The starting design is a 94-residue minibinder directed at the type I-E CRISPR-associated protein Cas6/Cse3/CasE from Allobaculum.

Target sequence: MILTRVKLDTGLRKTLKALSNPNVFHGAVELSQTGNRDRLLWRVDILKKQYYLLILSRRPLDGRVLADQFCRSDSDVESKDYSLLLDRVTEGSKWRFKLAANPTFSVPQDKGRERGKVVSPFRREDQLNWLKKHAEKNGFTLEEGQYDVAAVRQLRIKKYGQKSAAALQEVVYEGMLTVSDPEKLKLALVNGIGRGKAYGMGLMTLVSCHG

Starting design: DFDFFDFDDDDVDLKEFIERFYDYLKRNIKDEEELEKAEAVVEEFLEDFGFNEEILDGEDADILKGLLLVIMVYFGLDDYDDDYYFLDYLFDNF

Folding the sequences together gives this model.
């Protein structure tokens, strides 16, 4: 697994367009793949007012495809071996985490419907409950008071040739987790958590609690 | 807090969009000197990126929305936190 960091140049029209329409980032990330098509995870992060694109991939990416679209220079694309992080994910270890996700629930219809309607939760409590359910499935535990919703946004997705944008809720979760099943958590880290992976959601990142 | 959904039509009225963004700035920046600075930055960036047309097409509207998002981050008005130690620690400490 390879983690790639792209330092975005917000002086470029292409970068500005991608920041308002995640489908532009999706297209560029797909185009940067080498060999067979694989599922990619990506997220936009901000550090010291600088925008970055993070990409988790199975194979090396063509960094020139990313740099030509979004960077000032080729040196603004860097990659590292993610296996070094994954090897530190051990039972009982504690991590700070960040996850941008699209939480959804099935809501039963009033009459005669077999399939529930899929909706995103408006209440912070329901957004947190979604994360707790995914923690149980994905081999980590969350303690009350050690995690929260850091941000809620609406993503606008404009597909090529469509008249109107689709809207997806993005919830940013931050906090601390404890590893209960390392193999399940490692699978979740590489496969992503929840929906909207094509639009920069589902990538959970971990950092050591020491800072 | 600023609703970009209201401006998803193919054509965007630049004046209306920017007036609503100035209203947003006034609601969220309490210090009068900082508000004047933010308004001046918006005007400068609109000029630098060539947003002088009355009606914008869908591509130029998307670029404008991206520019306004960057300005919001610059002034600490977005939901994105600037996590100085998190992102640096993540990439440098595998």
């Amino acid at each position: 697994m390879i983690l790639t960091r792209v330092k975005l140049d917000t002086g470029l029209r292409k970068t500005l367009k991608a920041l308002s329409n995640p489908n532009v980032f999706h297209g560029a990330v797909e185009l940067s793949q080498t060999g067979n098509r694989d599922r990619l995870l990506w997220r936009v992060d901000i550090l010291k007012k600088q925008y970055y694109l993070l990409i988790l991939s199975r194979r090396p990416l063509d960094g020139r495809v990313l740099a030509d679209q979004f960077c000032r220079s080729d040196s603004d694309v860097e990659s590292k071996d993610y296996s070094l992080l994954l090897d530190r994910v051990t039972e009982g270890s504690k991590w700070r985490f960040k996850l941008a996700a699209n939480p959804t629930f099935s809501v039963p219809q009033d009459k005669g419907r077999e399939r529930g309607k899929v909706v995103s939760p408006f209440r912070r409590e329901d957004q947190l409950n979604w994360l707790k359910k995914h923690a149980e499935k994905n081999g980590f535990t969350l303690e009350e008071g050690q995690y929260d919703v850091a941000a809620v946004r609406q993503l606008r997705i404009k597909k090529y040739g469509q008249k109107s944008a689709a809207a997806l809720q993005e919830v940013v979760y931050e906090g601390m987790l404890t590893v209960s099943d390392p193999e399940k958590l490692k699978l979740a880290l590489v496969n992503g958590i929840g929906r909207g992976k094509a639009y920069g959601m589902g990538l959970m990142t971990l950092v050591s609690c020491h800072g | 807090d600023f609703d970009f959904f209201d401006f998803d039509d193919d054509d965007v009225d630049l004046k209306e969009f920017i007036e609503r963004f100035y209203d947003y700035l006034k609601r969220n920046i309490k210090d009068e000197e900082e508000l004047e600075k933010a308004e001046a930055v918006v005007e400068e960036f609109l000029e630098d990126f060539g947003f002088n047309e009355e009606i914008l097409d869908g591509e130029d509207a998307d670029i404008l929305k991206g520019l306004l998002l960057v300005i919001m981050v610059y002034f600490g008005l977005d939901d994105y936190d600037d996590d100085y130690y998190f992102l640096d620690y993540l990439f440098d400490n595998f």

All structures and binding effects here are computed estimates that would need experimental confirmation.

The binder's third helix lies against the target's Arg13, Leu16, Lys17 and Tyr51. Its fourth helix and tail cover strand residues including Leu3, Leu47 and Val207, while its acidic N-terminal loop reaches the target's Arg156. All changes are made in the binder.

## Round 1: F5Q and L69V

Phe5 rests against the target's Gln154, Arg156 and Ala167; Leu69 grazes Leu19, Ser20 and Tyr51. The changed complex is predicted to be looser than the starting one. Gln5 keeps only Arg156, and Val69 only brushes Tyr51. Lost nonpolar contact at either position could be responsible.

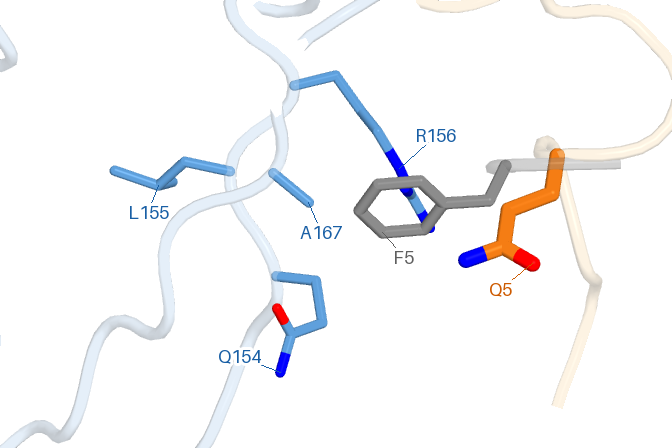
F5Q near the target's Gln154, Arg156 and Ala167, with the old side chain gray, the new one orange and target residues blue. Throughout, dashed lines are the polar contacts of just the one model drawn; the text counts only contacts that most of the models share.

## Round 2: E59F and F94Y

Glu59 forms a salt bridge with the target's Lys17, and Phe94 contacts Leu3, Lys80, Asp81 and Tyr82. Predicted binding goes down. Phe59 makes no lasting contact, and Tyr94 trades those partners for Leu85. Either loss may matter, and the starting design stays.

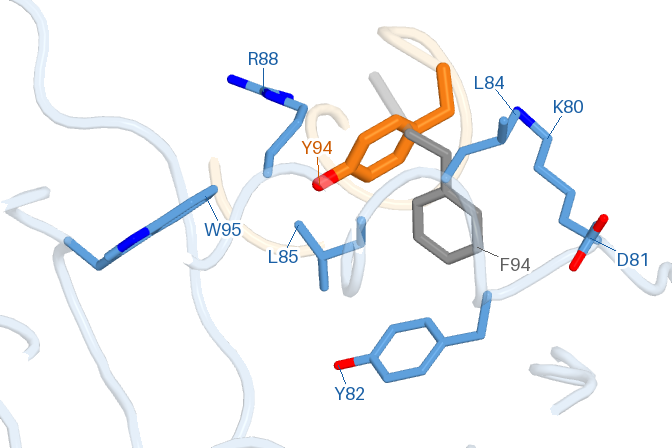
F94Y near the target's Lys80, Tyr82 and Leu85.

## Round 3: F91W

Phe91, in the fourth helix, touches the target's Leu3, Arg5 and Glu78 through Lys80, with a backbone hydrogen bond to Lys80. The computed consequence is stronger binding. Trp91 retains these contacts and adds Thr4, suggesting that the larger ring covers the strands more fully. F91W is carried forward.

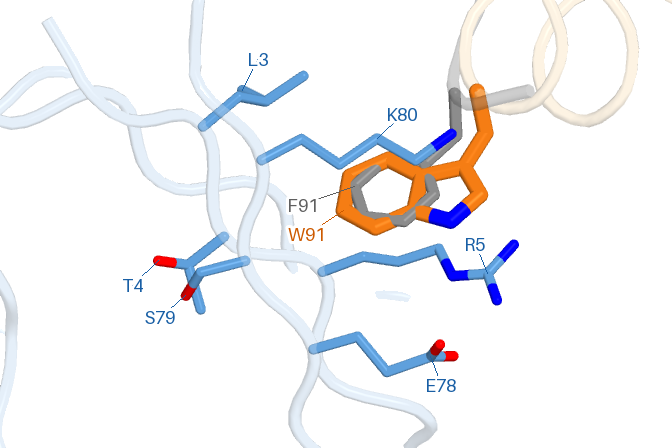
F91W near the target's Leu3, Thr4, Arg5 and Lys80.

## Round 4: L14K, N28K, L67A and W91F

Leu14 and Asn28 have no stable target contact, Leu67 meets the target's Leu16, and Trp91 spans the strands. In the model, this set seems to hurt binding. Neither lysine engages the target, Ala67 only skims Leu16, and Phe91 loses Thr4 and Ser79. Reversing round 3 plausibly contributes, and the set is dropped.

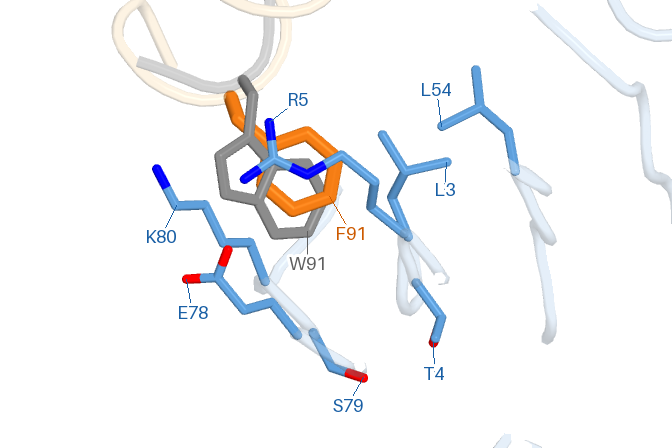
W91F near the target's Leu3, Thr4, Arg5 and Ser79.

## Round 5: D60V, Y74A, F86Y and Y89F

Asp60 pairs with the target's Arg13, and Tyr74 has a backbone hydrogen bond to Lys49. Phe86 contacts Arg96 through Lys98, Thr205 and Val207; Tyr89 touches Val207 and Ser208. The complex is predicted to be looser than with the best design so far.

Ala74 keeps its bond and Phe89 keeps Val207, but Val60 loses the salt bridge and Tyr86 retains only Lys98 and Val207. These two losses are the likelier causes, and none of the changes is kept.

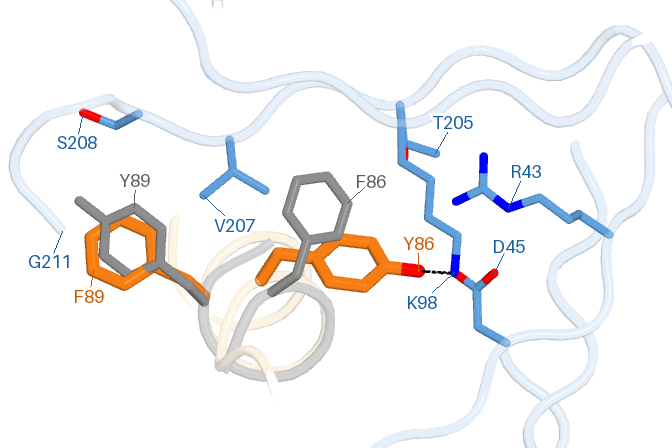
F86Y and Y89F near the target's Lys98, Thr205 and Val207.

## Round 6: Y80R and F94L

Tyr80, in a loop, lies against the target's Ala151 and Arg153. Phe94 touches Leu3, Lys80 through Tyr82, Leu84 and Leu85. Predicted binding goes up, and both changes are carried forward.

Arg80 reaches Ile46 but sits near the like-charged Arg153, while Leu94 keeps Leu3, Lys80, Tyr82 and Leu85. The contacts do not readily explain the gain or show which change provides it.

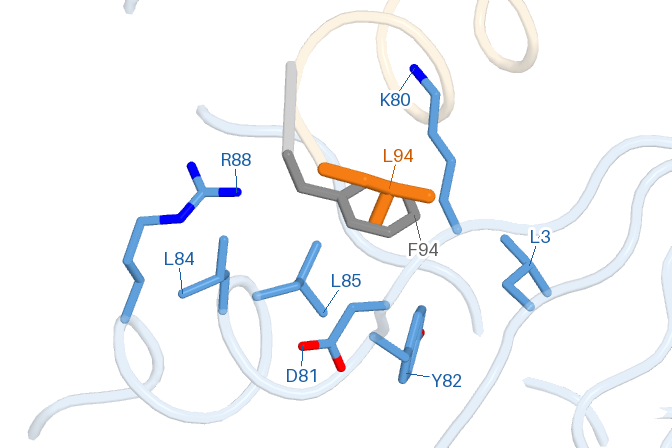
F94L near the target's Leu3, Tyr82 and Leu85.

## Round 7: L87E

Leu87 nestles against the target's Arg5, Leu47, Tyr52 and Leu54. The expected consequence is preserved binding. Glu87 has no persistent contact, and why losing this largely nonpolar patch costs so little is unclear. Leu87 stays.

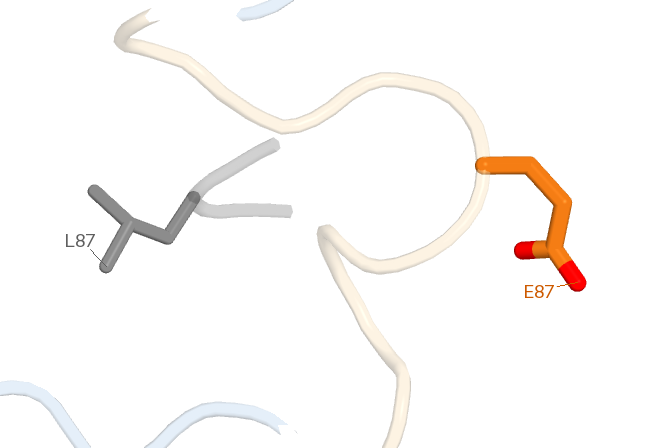
L87E, with the old binder laid onto the new pose and no target residue close enough to draw.

## Round 8: Y74E

Tyr74, in the third helix, has a backbone hydrogen bond to the target's Lys49. The change appears binding-neutral in the model. Glu74 keeps the bond, which probably needs no particular side chain. The change is not adopted here.

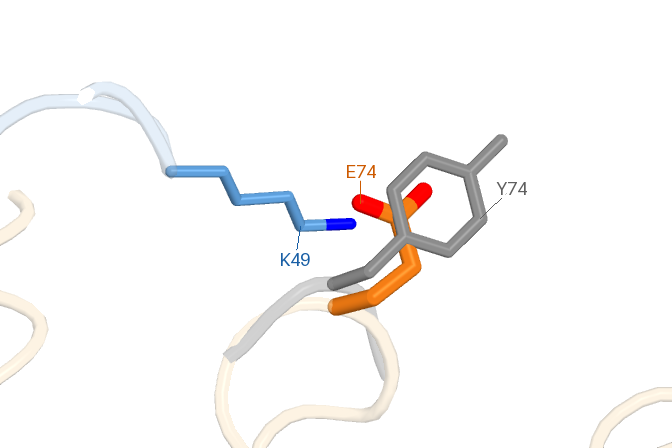
Y74E beside the target's Lys49.

## Round 9: D83P

Asp83 is a loop residue without a steady target partner. The complex is predicted to be about as tight as with the best design so far. Pro83 also has no partner, so the loop apparently tolerates its rigidity without benefit. Asp83 stays.

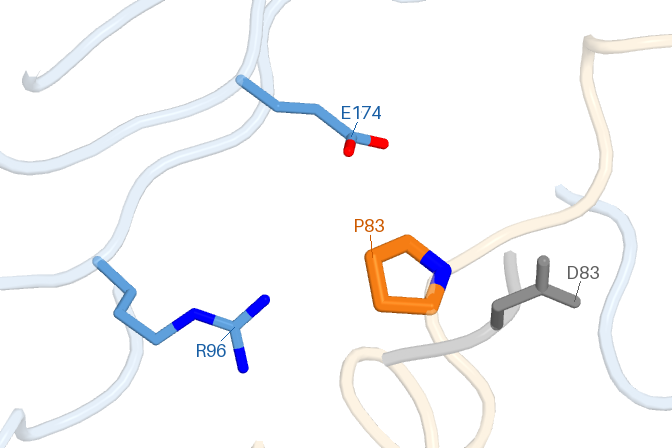
D83P with the target's Arg96 and Glu174.

## Round 10: L67Y and F86L

Leu67 contacts the target's Leu16, and Phe86 covers Arg96 through Lys98 and Thr205 through Val207. Modelled binding falls, and the pair is dropped. Tyr67 still meets Leu16, but Leu86 holds only Val207. Together with round 5, this suggests that phenylalanine fits best, although position 86 is never changed alone.

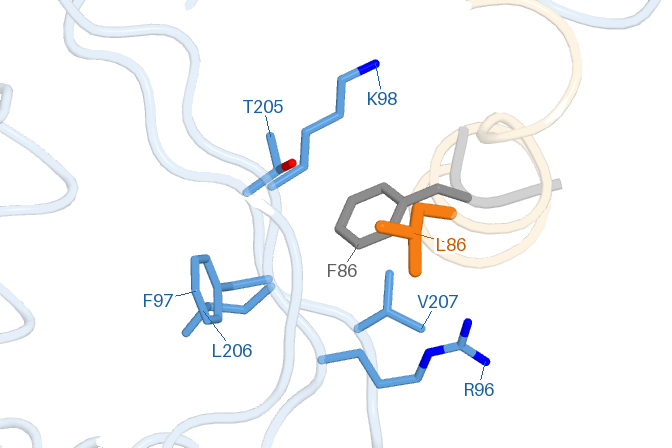
F86L near the target's Phe97, Lys98, Thr205 and Val207.

## Round 11: L67A, R80Y, Y85D and W91F

Leu67 touches the target's Leu16, Arg80 meets Ile46 and Arg153, Tyr85 lies against Leu47 and Lys48, and Trp91 covers the strands around Leu3. The predicted consequence is weaker binding, so nothing is kept.

Ala67 retains Leu16, Tyr80 hydrogen-bonds to Arg153, Asp85 pairs with Lys48, and Phe91 loses Ser79. Undoing two previously adopted changes may outweigh the new polar contacts.

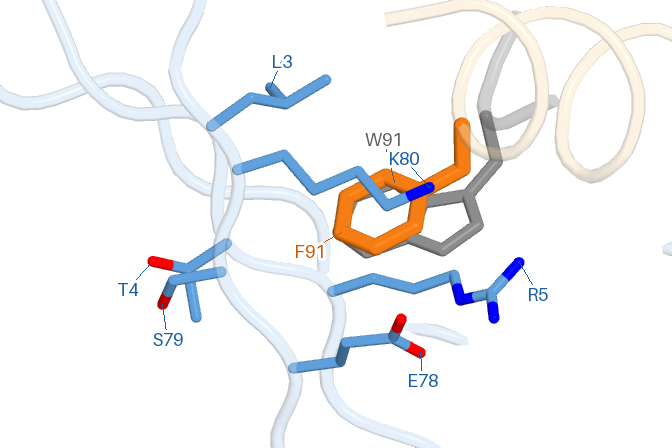
W91F near the target's Leu3, Arg5 and Ser79.

## Round 12: D79P and D81N

Asp79 touches the target's Ala151; Asp81 contacts Ile46 and hydrogen-bonds to the Lys48 backbone. The pair seems neutral for predicted binding and is not adopted. Pro79 keeps Ala151, while Asn81 keeps Ile46 and bonds to the Lys49 backbone instead, probably an even exchange.

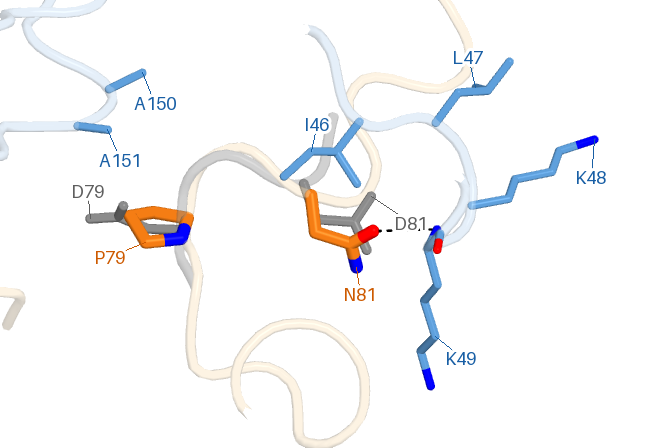
D79P and D81N near the target's Ile46, Lys48, Lys49 and Ala151.

## Round 13: D81E

Asp81 again starts against the target's Ile46 and Lys48 backbone. The complex is predicted to be no different in strength from the best design so far, which stays. The longer Glu81 loses both contacts, but a new salt bridge between the binder's Asp82 and the target's Lys98 may compensate.

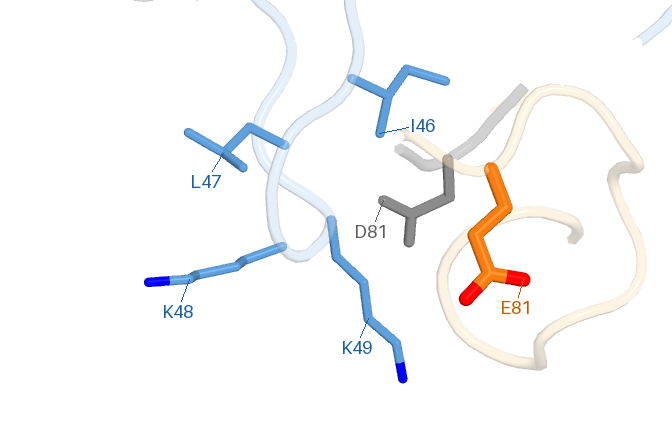
D81E near the target's Ile46 and Lys48.

## Round 14: I63V, L67A, Y74E and Y85G

Ile63 contacts the target's Arg13, Leu16 and Lys17. Leu67 meets Leu16, Tyr74 bonds to Lys49, and Tyr85 touches Leu47 and Lys48. Computed binding rises, and all four changes are carried forward.

Val63 and Glu74 preserve their contacts, while Ala67 and Gly85 only graze Leu16 and Leu47. The binder's Asp81 gains contact with the target's Lys48 and Lys49, and its Asp82 gains a backbone hydrogen bond with Lys48. Glycine may let this loop settle closer, but no change can be credited individually.

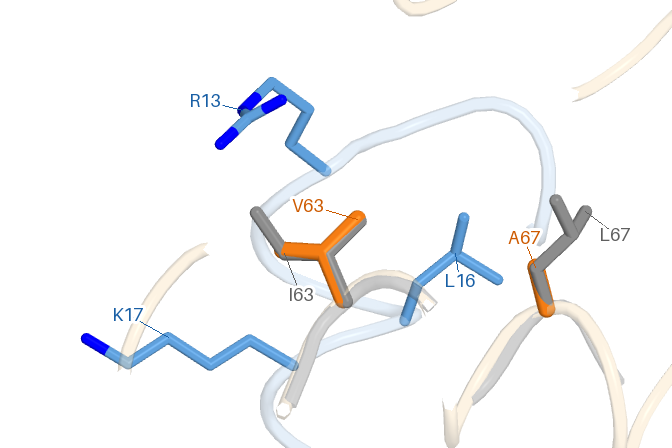
I63V and L67A near the target's Arg13, Leu16 and Lys17.

## Round 15: F5Y and L90V

Phe5 lies against the target's Gln154 through Arg156 and Ala167, and Leu90 touches Thr205. The predicted consequence is weakened binding, and the pair is dropped. Tyr5 hydrogen-bonds to the Gln154 backbone but loses Leu155 and Ala167, while Val90 shifts to Val207. As in round 1, a more polar residue may suit position 5 poorly, though the accompanying change could also be responsible.

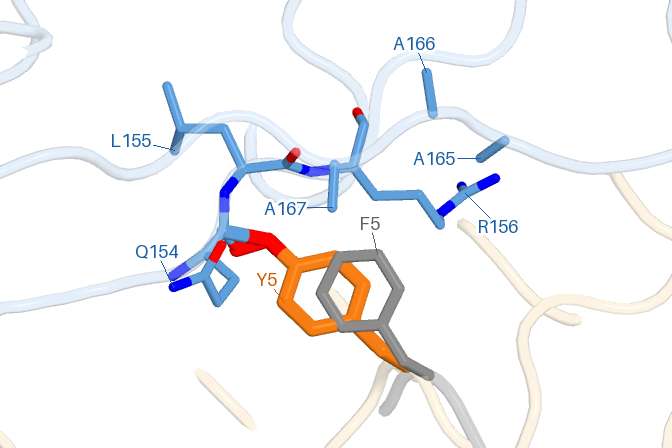
F5Y near the target's Gln154, Leu155, Arg156 and Ala167.

## What the predictions favor

The best design overall comes from round 14 and carries I63V, L67A, Y74E, Y80R, Y85G, F91W and F94L. It is predicted to bind far better than the start, with a confidently modelled interface.

Final design: DFDFFDFDDDDVDLKEFIERFYDYLKRNIKDEEELEKAEAVVEEFLEDFGFNEEILDGEDADVLKGALLVIMVEFGLDDRDDDYGFLDYLWDNL

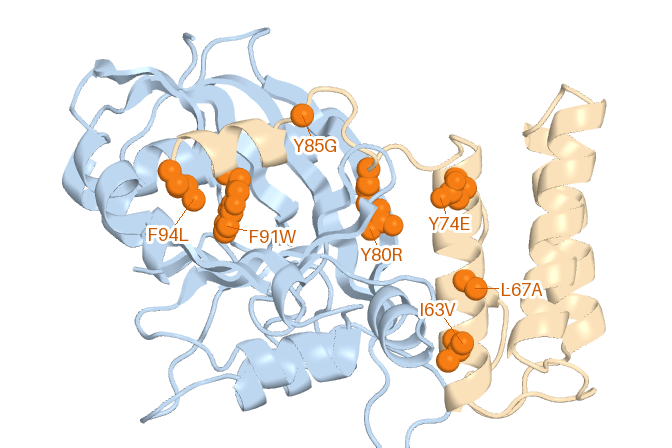
The final complex, with the target pale blue, the binder pale orange and side chains that differ from the start as orange spheres.

The predictions favor large nonpolar side chains over the target's strands. Binder Trp91, by the target's Leu3 and Arg5, is the only gain traced to a single change. Grouped changes support binder Phe86 by the target's Phe97 and Val207, Phe5 by its Leu155 and Ala167, and Leu94 by its Tyr82.

Acidic binder residues complement the target's basic surface: Asp9 pairs with Arg156, Asp10 with Lys158, and Asp60 with Arg13. Compact binder residues at 63, 67 and 85 work in combination, with the Asp81 and Asp82 loop hydrogen-bonding to the target's backbone around Lys48. Binder positions 74, 79, 81, 83 and 87 tolerate the changes tested.

The models argue against shrinking Trp91 and, less directly, against replacing Phe5 or Phe86, placing tyrosine at 94, or making the acidic positions 59 and 60 hydrophobic.